Student: Which surface does this antibody Fv cover?

Tutor: A mostly helical patch with adjoining loops, mixing charged and hydrophobic side chains, on UDP-N-acetylmuramate--L-alanine ligase from Frankliniella fusca, or possibly one domain of it.

Student: The target sequence is: MYRLLLVVLALAATVYSARVDYDYADVLHRVEVCLQPLPTEWGSFAQPRKEALKDAEYKIRYGFAKEKIIEVIDERMAIYPYAIDGTMRATVDKCLNASLP

The starting binder is: VH: DVQLQESGPSLVKPSQTLSLTCSVTGDSMTIYYLSWIRKFPGNRLEYMGYVDIDGNSNYNPSLKSRISITRDTSKNQYYLDLNSVTTEDTATYYCANSSFAYWGQGTLVTVSA VL: DIVLTQSPATLSVTPGNSVSLSCRASQSILKYLHWYQQKSHESPRLLIKFANRLASGIPSRFSGSGSGTDFTLSINSVETEDFGMYFCQQLFNFPYTFGGGTKLEIK

Co-folded model of the target and the binder:
Amino acid sequence: MYRLLLVVLALAATVYSARVDYDYADVLHRVEVCLQPLPTEWGSFAQPRKEALKDAEYKIRYGFAKEKIIEVIDERMAIYPYAIDGTMRATVDKCLNASLP
Amino acid sequence: DVQLQESGPSLVKPSQTLSLTCSVTGDSMTIYYLSWIRKFPGNRLEYMGYVDIDGNSNYNPSLKSRISITRDTSKNQYYLDLNSVTTEDTATYYCANSSFAYWGQGTLVTVSA
Amino acid sequence: DIVLTQSPATLSVTPGNSVSLSCRASQSILKYLHWYQQKSHESPRLLIKFANRLASGIPSRFSGSGSGTDFTLSINSVETEDFGMYFCQQLFNFPYTFGGGTKLEIK
């Protein structure tokens, strides 16, 4: 009885995770690596790297495609025009396009 | 929704300082920076600069030390000061939010003796 | 500064026909290009974000394409309310310069 229930719950959790086209933890880590060029702090209120990662994490958690993950990171980077120049954005975009499945 | 509106004098004499205000109203949202843009006669747009949420500013090098962009968070207002104006500064002046999705309606400033 | 060159300067079209407007950057700006419409006595209206993403509330007859240095705004089946000025803006490096514009007018 308990073993069958545990197997059903484990299968349900596995099926829910498989609805994502990719491994959540792996994709999130690849994004985190690609965001390393971004500053951790800008001014007294902005944390560009952390905020970009949070935007991406949301898209990854809900199974969005690579293009949507990159889109929200691009929009976040555009908010900080002085802190994140074109060279940083190019580096991040090149990394994301090469690294994400 | 957010609304932006420019205000200030429509006529300024050469050598004076042009001073404009951008007032932000509507639903609360975080503006990480507010930009000023102007449109010259002949439909040329120039990006002038911005002020960020911490009050730090960045300016188009073409305007150098003539420009100042500041904010007052208690009034939700943003200010443009352009010193030593000439007739070449005649333009319609706009403010816009971080994403450029929201623009003010613009204010025409004429610089004439 | 990054220079954006728009062509043609003026484009005459009969409503119902389709058009394409060009914006070329002096260096690669990747996809960091916005398109705007501006009618007489109005503020600029954001049409396209990041080269090919339709802005909120913009009709689907507008579309954008391109990356790097060559960008295109397309209007499928032009309507009478589409006449006016069209500008591109780069957001790759400060200052965020604009193109010289293309005037879309009735033929």
């Amino acid at each position: 009885m308990y073993r069958l229930l545990l197997v059903v719950l484990a299968l349900a959790a596995t099926v829910y995770s498989a609805r994502v086209d990719y491994d959540y933890a792996d994709v999130l880590h690849r994004v985190e690596v690609c965001l390393q060029p971004l500053p951790t702090e800008w001014g007294s209120f902005a944390q560009p790297r952390k905020e970009a990662l949070k935007d991406a994490e949301y898209k990854i958690r809900y199974g969005f495609a690579k293009e949507k993950i990159i889109e929200v990171i691009d929009e976040r980077m555009a908010i900080y025009p002085y802190a994140i120049d074109g060279t940083m954005r190019a580096t991040v975009d090149k990394c994301l396009n090469a690294s994400l499945p | 929704d957010v609304q932006l509106q420019e205000s200030g004098p429509s006529l300024v004499k050469p050598s004076q300082t042009l001073s404009l205000t951008c007032s932000v109203t509507g639903d609360s949202m975080t503006i990480y920076y507010l930009s000023w843009i102007r449109k010259f006669p002949g439909n040329r747009l120039e990006y002038m600069g911005y002020v960020d949420i911490d009050g730090n500013s960045n300016y188009n090098p073409s305007l150098k030390s003539r420009i100042s962009i500041t904010r007052d968070t208690s009034k939700n207002q943003y200010y443009l000061d352009l010193n030593s104006v000439t007739t070449e500064d005649t333009a319609t002046y706009y403010c816009a939010n971080s994403s450029f999705a929201y623009w003010g309606q613009g204010t025409l400033v004429t610089v004439s003796a | 500064d990054i220079v954006l060159t728009q062509s043609p300067a003026t484009l005459s079209v009969t409503p119902g026909n389709s058009v394409s407007l060009s914006c070329r950057a002096s260096q690669s700006i990747l996809k960091y290009l916005h398109w705007y419409q501006q009618k007489s006595h109005e503020s600029p209206r954001l049409l396209i974000k990041f080269a090919n993403r339709l802005a909120s509330g913009i009709p689907s007859r507008f579309s954008g394409s391109g990356s790097g240095t060559d960008f295109t705004l397309s209007i499928n089946s032009v309507e009478t309310e589409d006449f006016g000025m069209y500008f591109c803006q780069q957001l790759f490096n400060f200052p965020y310069t604009f193109g010289g514009g293309t005037k879309l007018e009735i033929k």

Tutor: All structures and binding effects here are model predictions, so experiments might disagree. H: and L: mark the binder's heavy and light chains, and target residues have no prefix. Numbering runs sequentially along each chain, not by an antibody scheme. Each step is compared with the baseline, the best design so far.

Student: What does H:N58Y/L:Y32V/L:N93Q do?

Tutor: It ranks lower. The mutations lie in CDR-H2, CDR-L1 and CDR-L3, but neither this variant nor the starting design is placed reliably on the target, so contacts cannot explain the difference.

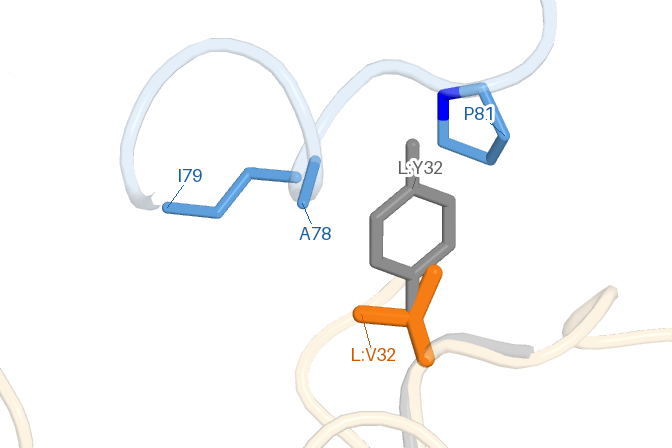
L:Y32V near Ala78, Ile79 and Pro81, with the old binder laid onto the new pose, the old side chain gray, the new orange and target residues blue. The close-ups each come from a single predicted structure, whose polar contacts are dashed; the discussion ignores those that don't recur across predictions.

Student: And L:R53Q, in CDR-L2?

Tutor: It is predicted to be advantageous and becomes the baseline. The binder now has a credible pose, with L:Gln53 resting against Glu71 and hydrogen bonding to Glu75. Arginine might seem the natural partner for these acids, but perhaps the shorter, neutral amide fits better.

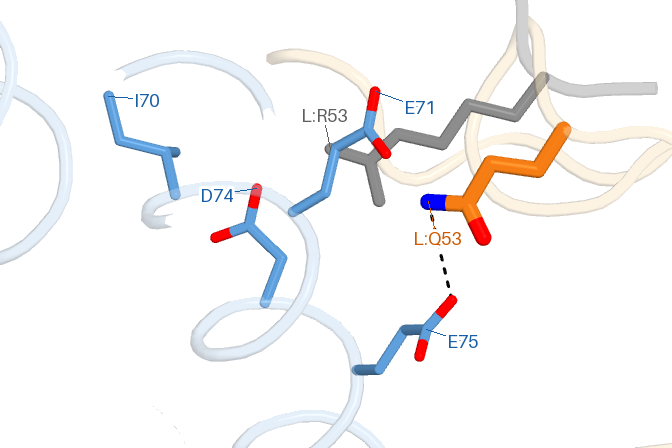
L:R53Q beside Glu71, Asp74 and Glu75.

Student: How does L:L30I fare?

Tutor: It ranks far lower. L:Leu30, in CDR-L1, lies against Asp93, and with isoleucine the pose becomes uncertain. Branching closer to the backbone may fit poorly in this baseline.

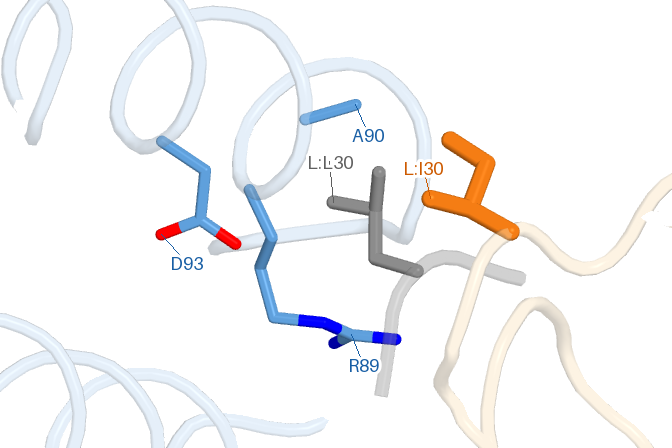
L:L30I near Arg89, Ala90 and Asp93.

Student: What about H:S57A/L:K31R/L:Y32F?

Tutor: It is predicted to bind much worse, and its placement is unclear. Of the original residues, only L:Tyr32 has steady contacts, touching Arg89 and Asp74 and hydrogen bonding to the latter. Losing its hydroxyl is a plausible cause, though this step doesn't isolate it.

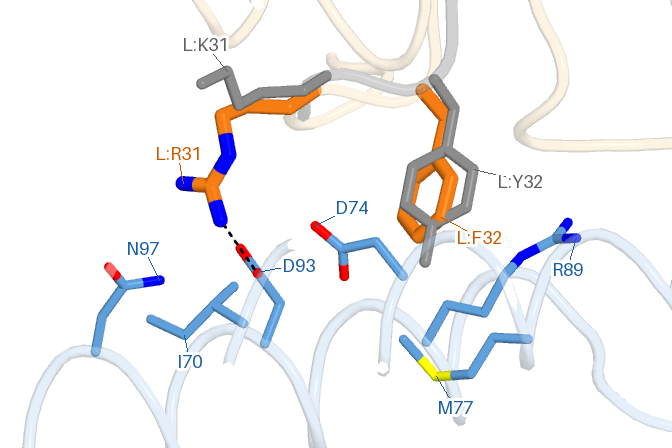
L:Y32F and L:K31R near Asp74, Arg89 and Asp93.

Student: What happens with H:N58R?

Tutor: The mutation is predicted to be very damaging. H:Asn58 has no steady target partner and the variant has no dependable pose, so the contacts offer no explanation.

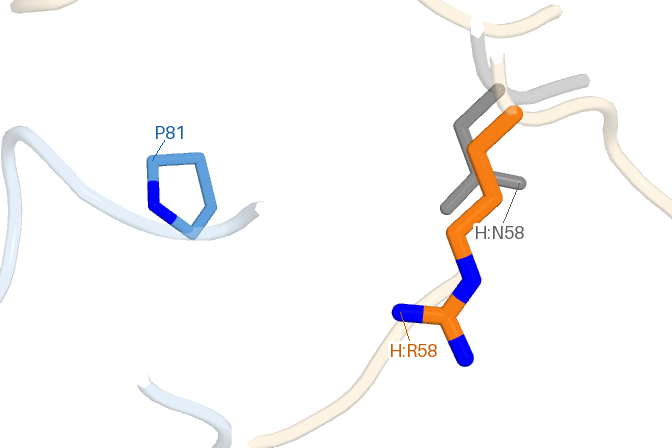
H:N58R near Pro81.

Student: And H:N56G/L:Y32S/L:F92L?

Tutor: This ranks far lower, with no settled pose. In the baseline, L:Tyr32 and L:Phe92 both lean on Arg89, and L:Phe92 also meets Gly86. Removing both rings may leave that helix poorly covered, while glycine could loosen CDR-H2.

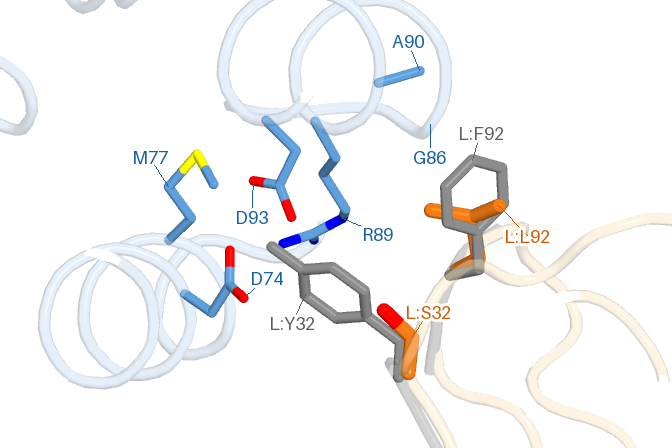
L:F92L and L:Y32S near Asp74, Gly86 and Arg89, with the variant laid onto the earlier pose.

Student: How about H:Y33W/L:L30R/L:F50Y?

Tutor: Predicted binding is much worse, and the pose is uncertain. H:Tyr33 sits against Ile79 and Pro81, L:Leu30 against Asp93, and L:Phe50 against Glu75 and Ala78. Every replacement is larger, so crowding is possible at any of these sites.

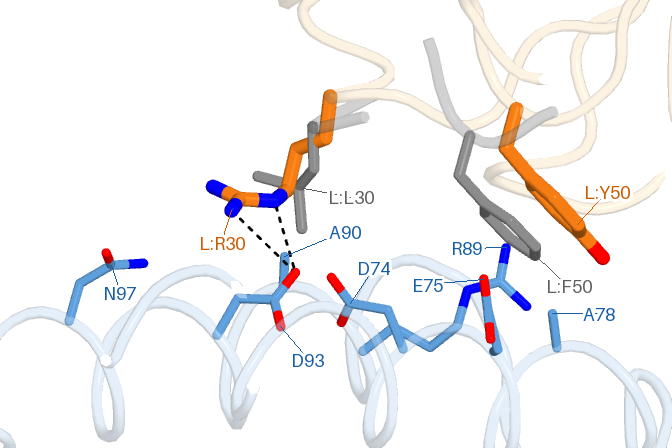
L:L30R and L:F50Y near Glu75, Ala78 and Asp93.

Student: What comes of H:D52V/H:N56Y/L:F50H?

Tutor: It ranks far lower and cannot be placed reliably. It alters H:Asp52, which touches Trp42, and gives L:50 a smaller, more polar ring that may cover Ala78 less well. The three effects cannot be separated.

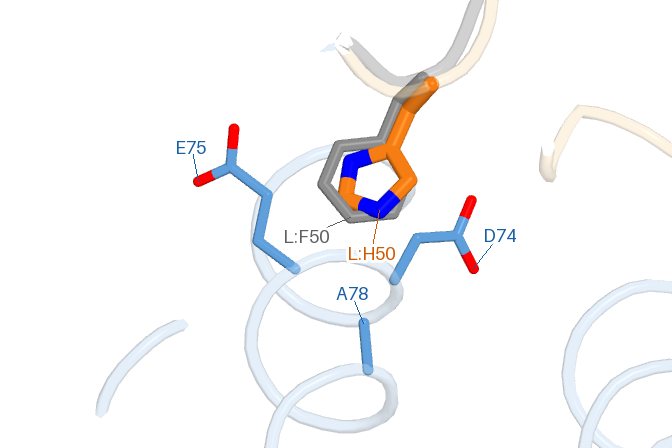
L:F50H near Asp74, Glu75 and Ala78, with the variant laid onto the earlier pose.

Student: And L:L91I, in CDR-L3?

Tutor: That ranks lower. L:Leu91 only grazes Arg89, too little contact to explain why the pose becomes doubtful. Isoleucine's branching may disturb the loop.

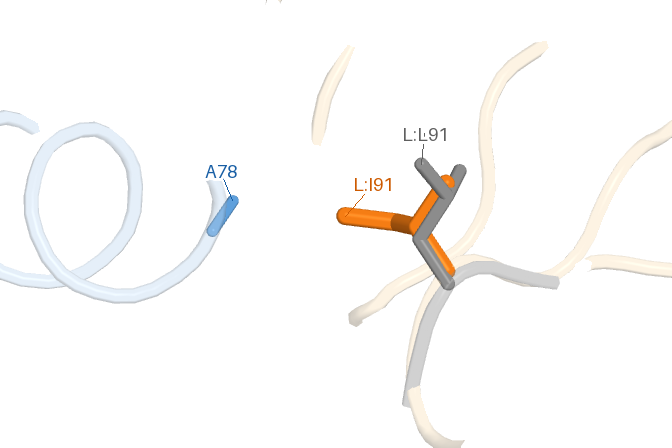
L:L91I near Ala78.

Student: What does H:Y32R/H:D52I/L:N52F do?

Tutor: It is predicted to be strongly damaging, leaving no trustworthy pose. In the baseline, H:Tyr32 covers Ile79, H:Asp52 meets Trp42 and L:Asn52 brushes Glu71. Trading a ring for a charge beside hydrophobic Ile79 is one possible cost.

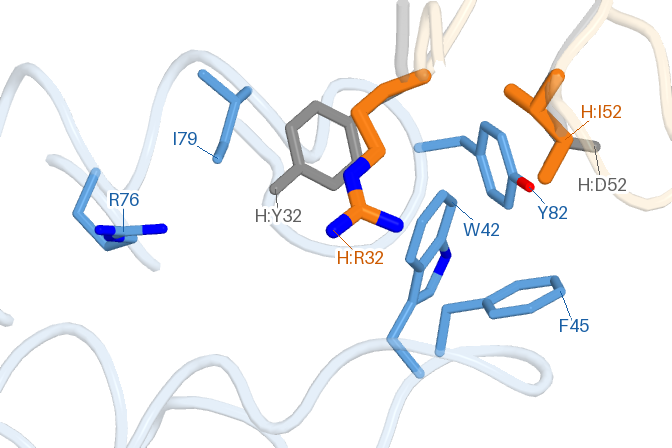
H:Y32R and H:D52I near Trp42, Ile79 and Tyr82, with the variant laid onto the earlier pose.

Student: How does H:I53L/L:Y32F/L:Y96F compare?

Tutor: It ranks far lower, and its placement is unresolved. H:Ile53 contacts Phe45 and L:Tyr96 contacts Pro81, roles their replacements could plausibly fill. Phenylalanine at L:32, however, cannot make the hydrogen bond to Asp74, so that mutation is again a suspect.

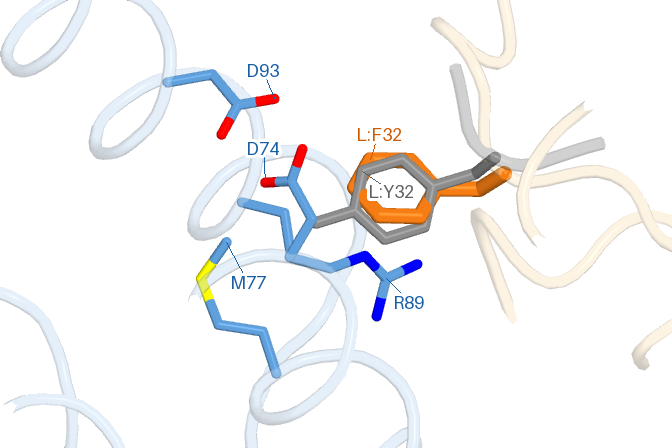
L:Y32F near Asp74, Arg89 and Asp93.

Student: And H:I53L/L:L30I/L:L91M?

Tutor: This is predicted to bind better, and all three mutations join the baseline. H:Leu53 keeps the Phe45 contact, L:Ile30 meets Ala90 instead of Asp93, and the backbone of L:Met91 hydrogen bonds to Arg89. Elsewhere, L:Lys31 gains a salt bridge to Asp74, H:Tyr32 a hydrogen bond to Glu51, and H:Ser98 a contact with Ile79. L:Tyr32 leaves Asp74, and L:Phe92 stops leaning on Arg89. Since L:L30I alone ranks far lower, its effect seems to depend on the accompanying mutations.

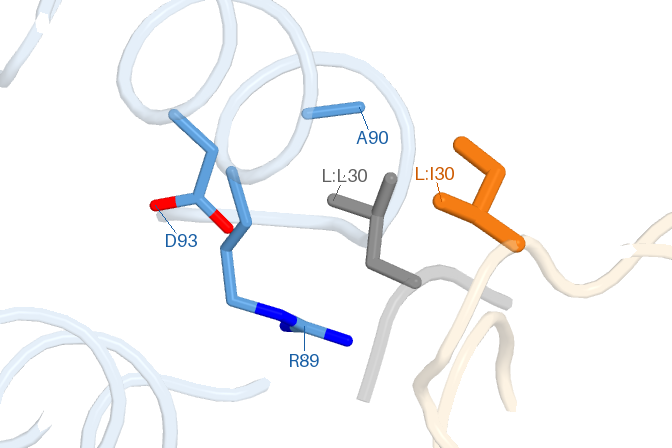
L:L30I beside Arg89, Ala90 and Asp93.

Student: What if L:I30L puts the leucine back?

Tutor: The design ranks lower, so isoleucine stays. Leucine touches both Ala90 and Asp93, and L:Tyr32 returns to Asp74, but the salt bridge from L:Lys31 to Asp74 disappears, as do heavy-chain contacts with Ile79 and Tyr82. L:30 may matter mainly through how it positions other residues.

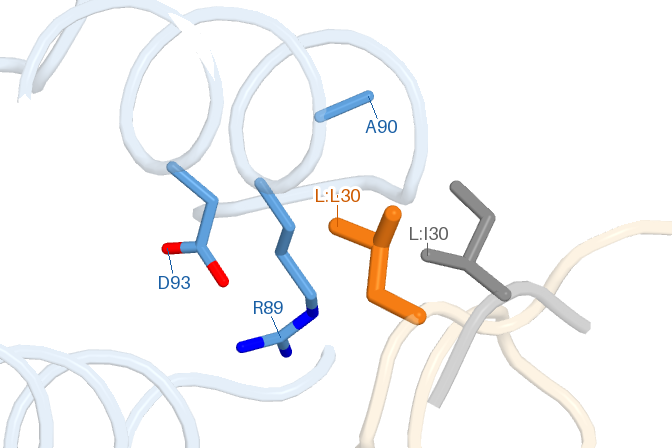
L:I30L beside Arg89, Ala90 and Asp93.

Student: What about L:Y32F by itself?

Tutor: It is predicted to bind far worse. In this baseline, L:Tyr32 lies against Arg89 and Ala90, hydrogen bonding to their backbone and to Asp93. Removing just the hydroxyl leaves no reliable pose, which suggests those bonds anchor the loop.

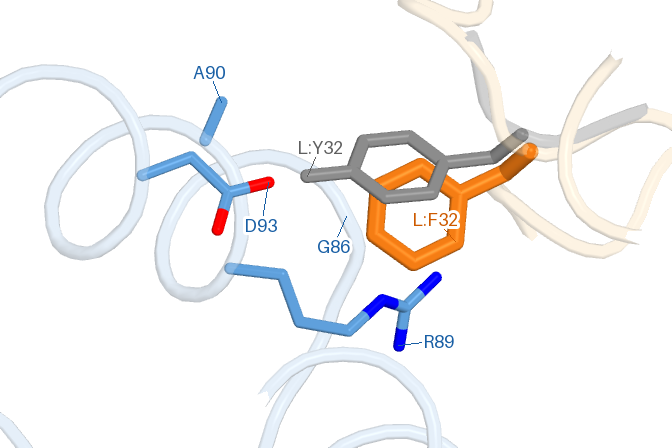
L:Y32F near Arg89, Ala90 and Asp93, with the variant laid onto the earlier pose.

Student: And L:K31R/L:Y32F/L:Q53R?

Tutor: The combination ranks far lower, with an uncertain pose. It replaces the lysine bridging Asp74 and Asp93, the glutamine against Glu71, and that same tyrosine. L:Y32F could account for the drop alone, so this says little about either arginine.

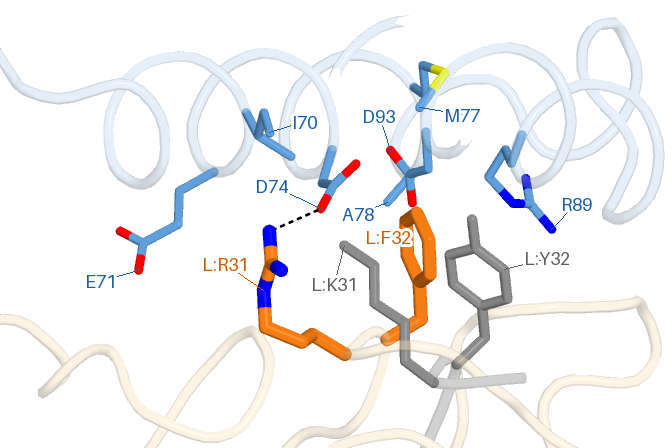
L:Y32F and L:K31R near Asp74, Arg89 and Asp93.

Student: How does H:N58R/L:I30V/L:Y96F fare?

Tutor: It ranks far higher and is carried forward. H:Arg58 lies against Tyr82, whereas asparagine had no steady partner. H:Asn56 now meets Tyr82 too, and H:Tyr50 hydrogen bonds to its backbone, while H:Asp52 releases it and H:Tyr32 loses its bond to Glu51. L:Val30 only skims Ala90, and L:Phe96 keeps the Pro81 contact. Regrouping around Tyr82 may explain the gain, but no single mutation can take the credit, and H:N58R alone ranks far lower on the earlier baseline.

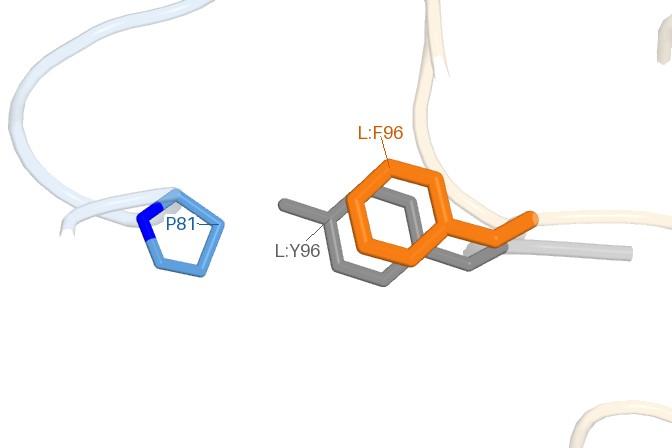
L:Y96F beside Pro81.

Student: Which design is best overall?

Tutor: That one, which ranks far above the start and carries H:I53L/H:N58R/L:L30V/L:R53Q/L:L91M/L:Y96F. Its sequence is: VH: DVQLQESGPSLVKPSQTLSLTCSVTGDSMTIYYLSWIRKFPGNRLEYMGYVDLDGNSRYNPSLKSRISITRDTSKNQYYLDLNSVTTEDTATYYCANSSFAYWGQGTLVTVSA VL: DIVLTQSPATLSVTPGNSVSLSCRASQSIVKYLHWYQQKSHESPRLLIKFANQLASGIPSRFSGSGSGTDFTLSINSVETEDFGMYFCQQMFNFPFTFGGGTKLEIK

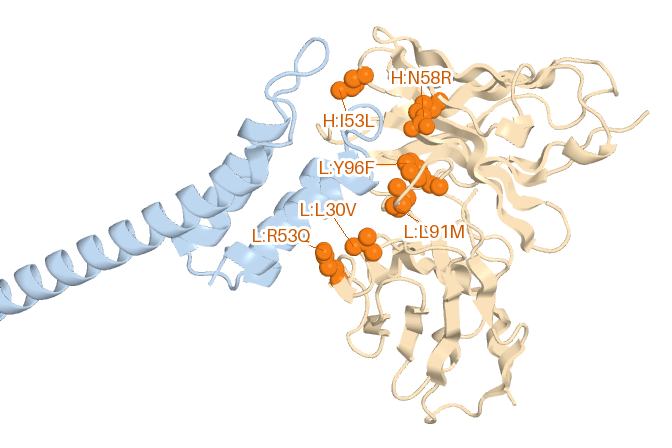
The whole final complex, with the target pale blue, the binder pale orange and side chains that differ from the start as orange spheres.

Student: So what does this target want from a binder?

Tutor: The predictions favor aromatic rings over the stretch from Ile79 to Tyr82, supplied by H:Tyr32, H:Tyr33, H:Tyr50 and L:Phe96. H:Asn56 and H:Arg58 add contacts with Tyr82, and H:Asp54 hydrogen bonds to Ser44 in another loop.

Along the acidic helical surface, they favor lysines and a neutral amide: L:Lys31 pairs with Asp74 and Asp93, framework L:Lys49 pairs with Glu75, and L:Gln53 rests on Glu71. L:Phe50 covers Ala78 and its acidic neighbors, while the backbones of L:Met91 and L:Phe92 bond to Arg89 and Gly86. The clearest preference is tyrosine at L:32, offering both a ring and a hydroxyl.

They argue against losing that hydroxyl, or choosing arginine at L:53 merely because acids are nearby. At L:30 they favor a compact aliphatic side chain, but its preferred shape, like the value of arginine at H:58, appears to depend on the rest of the binder.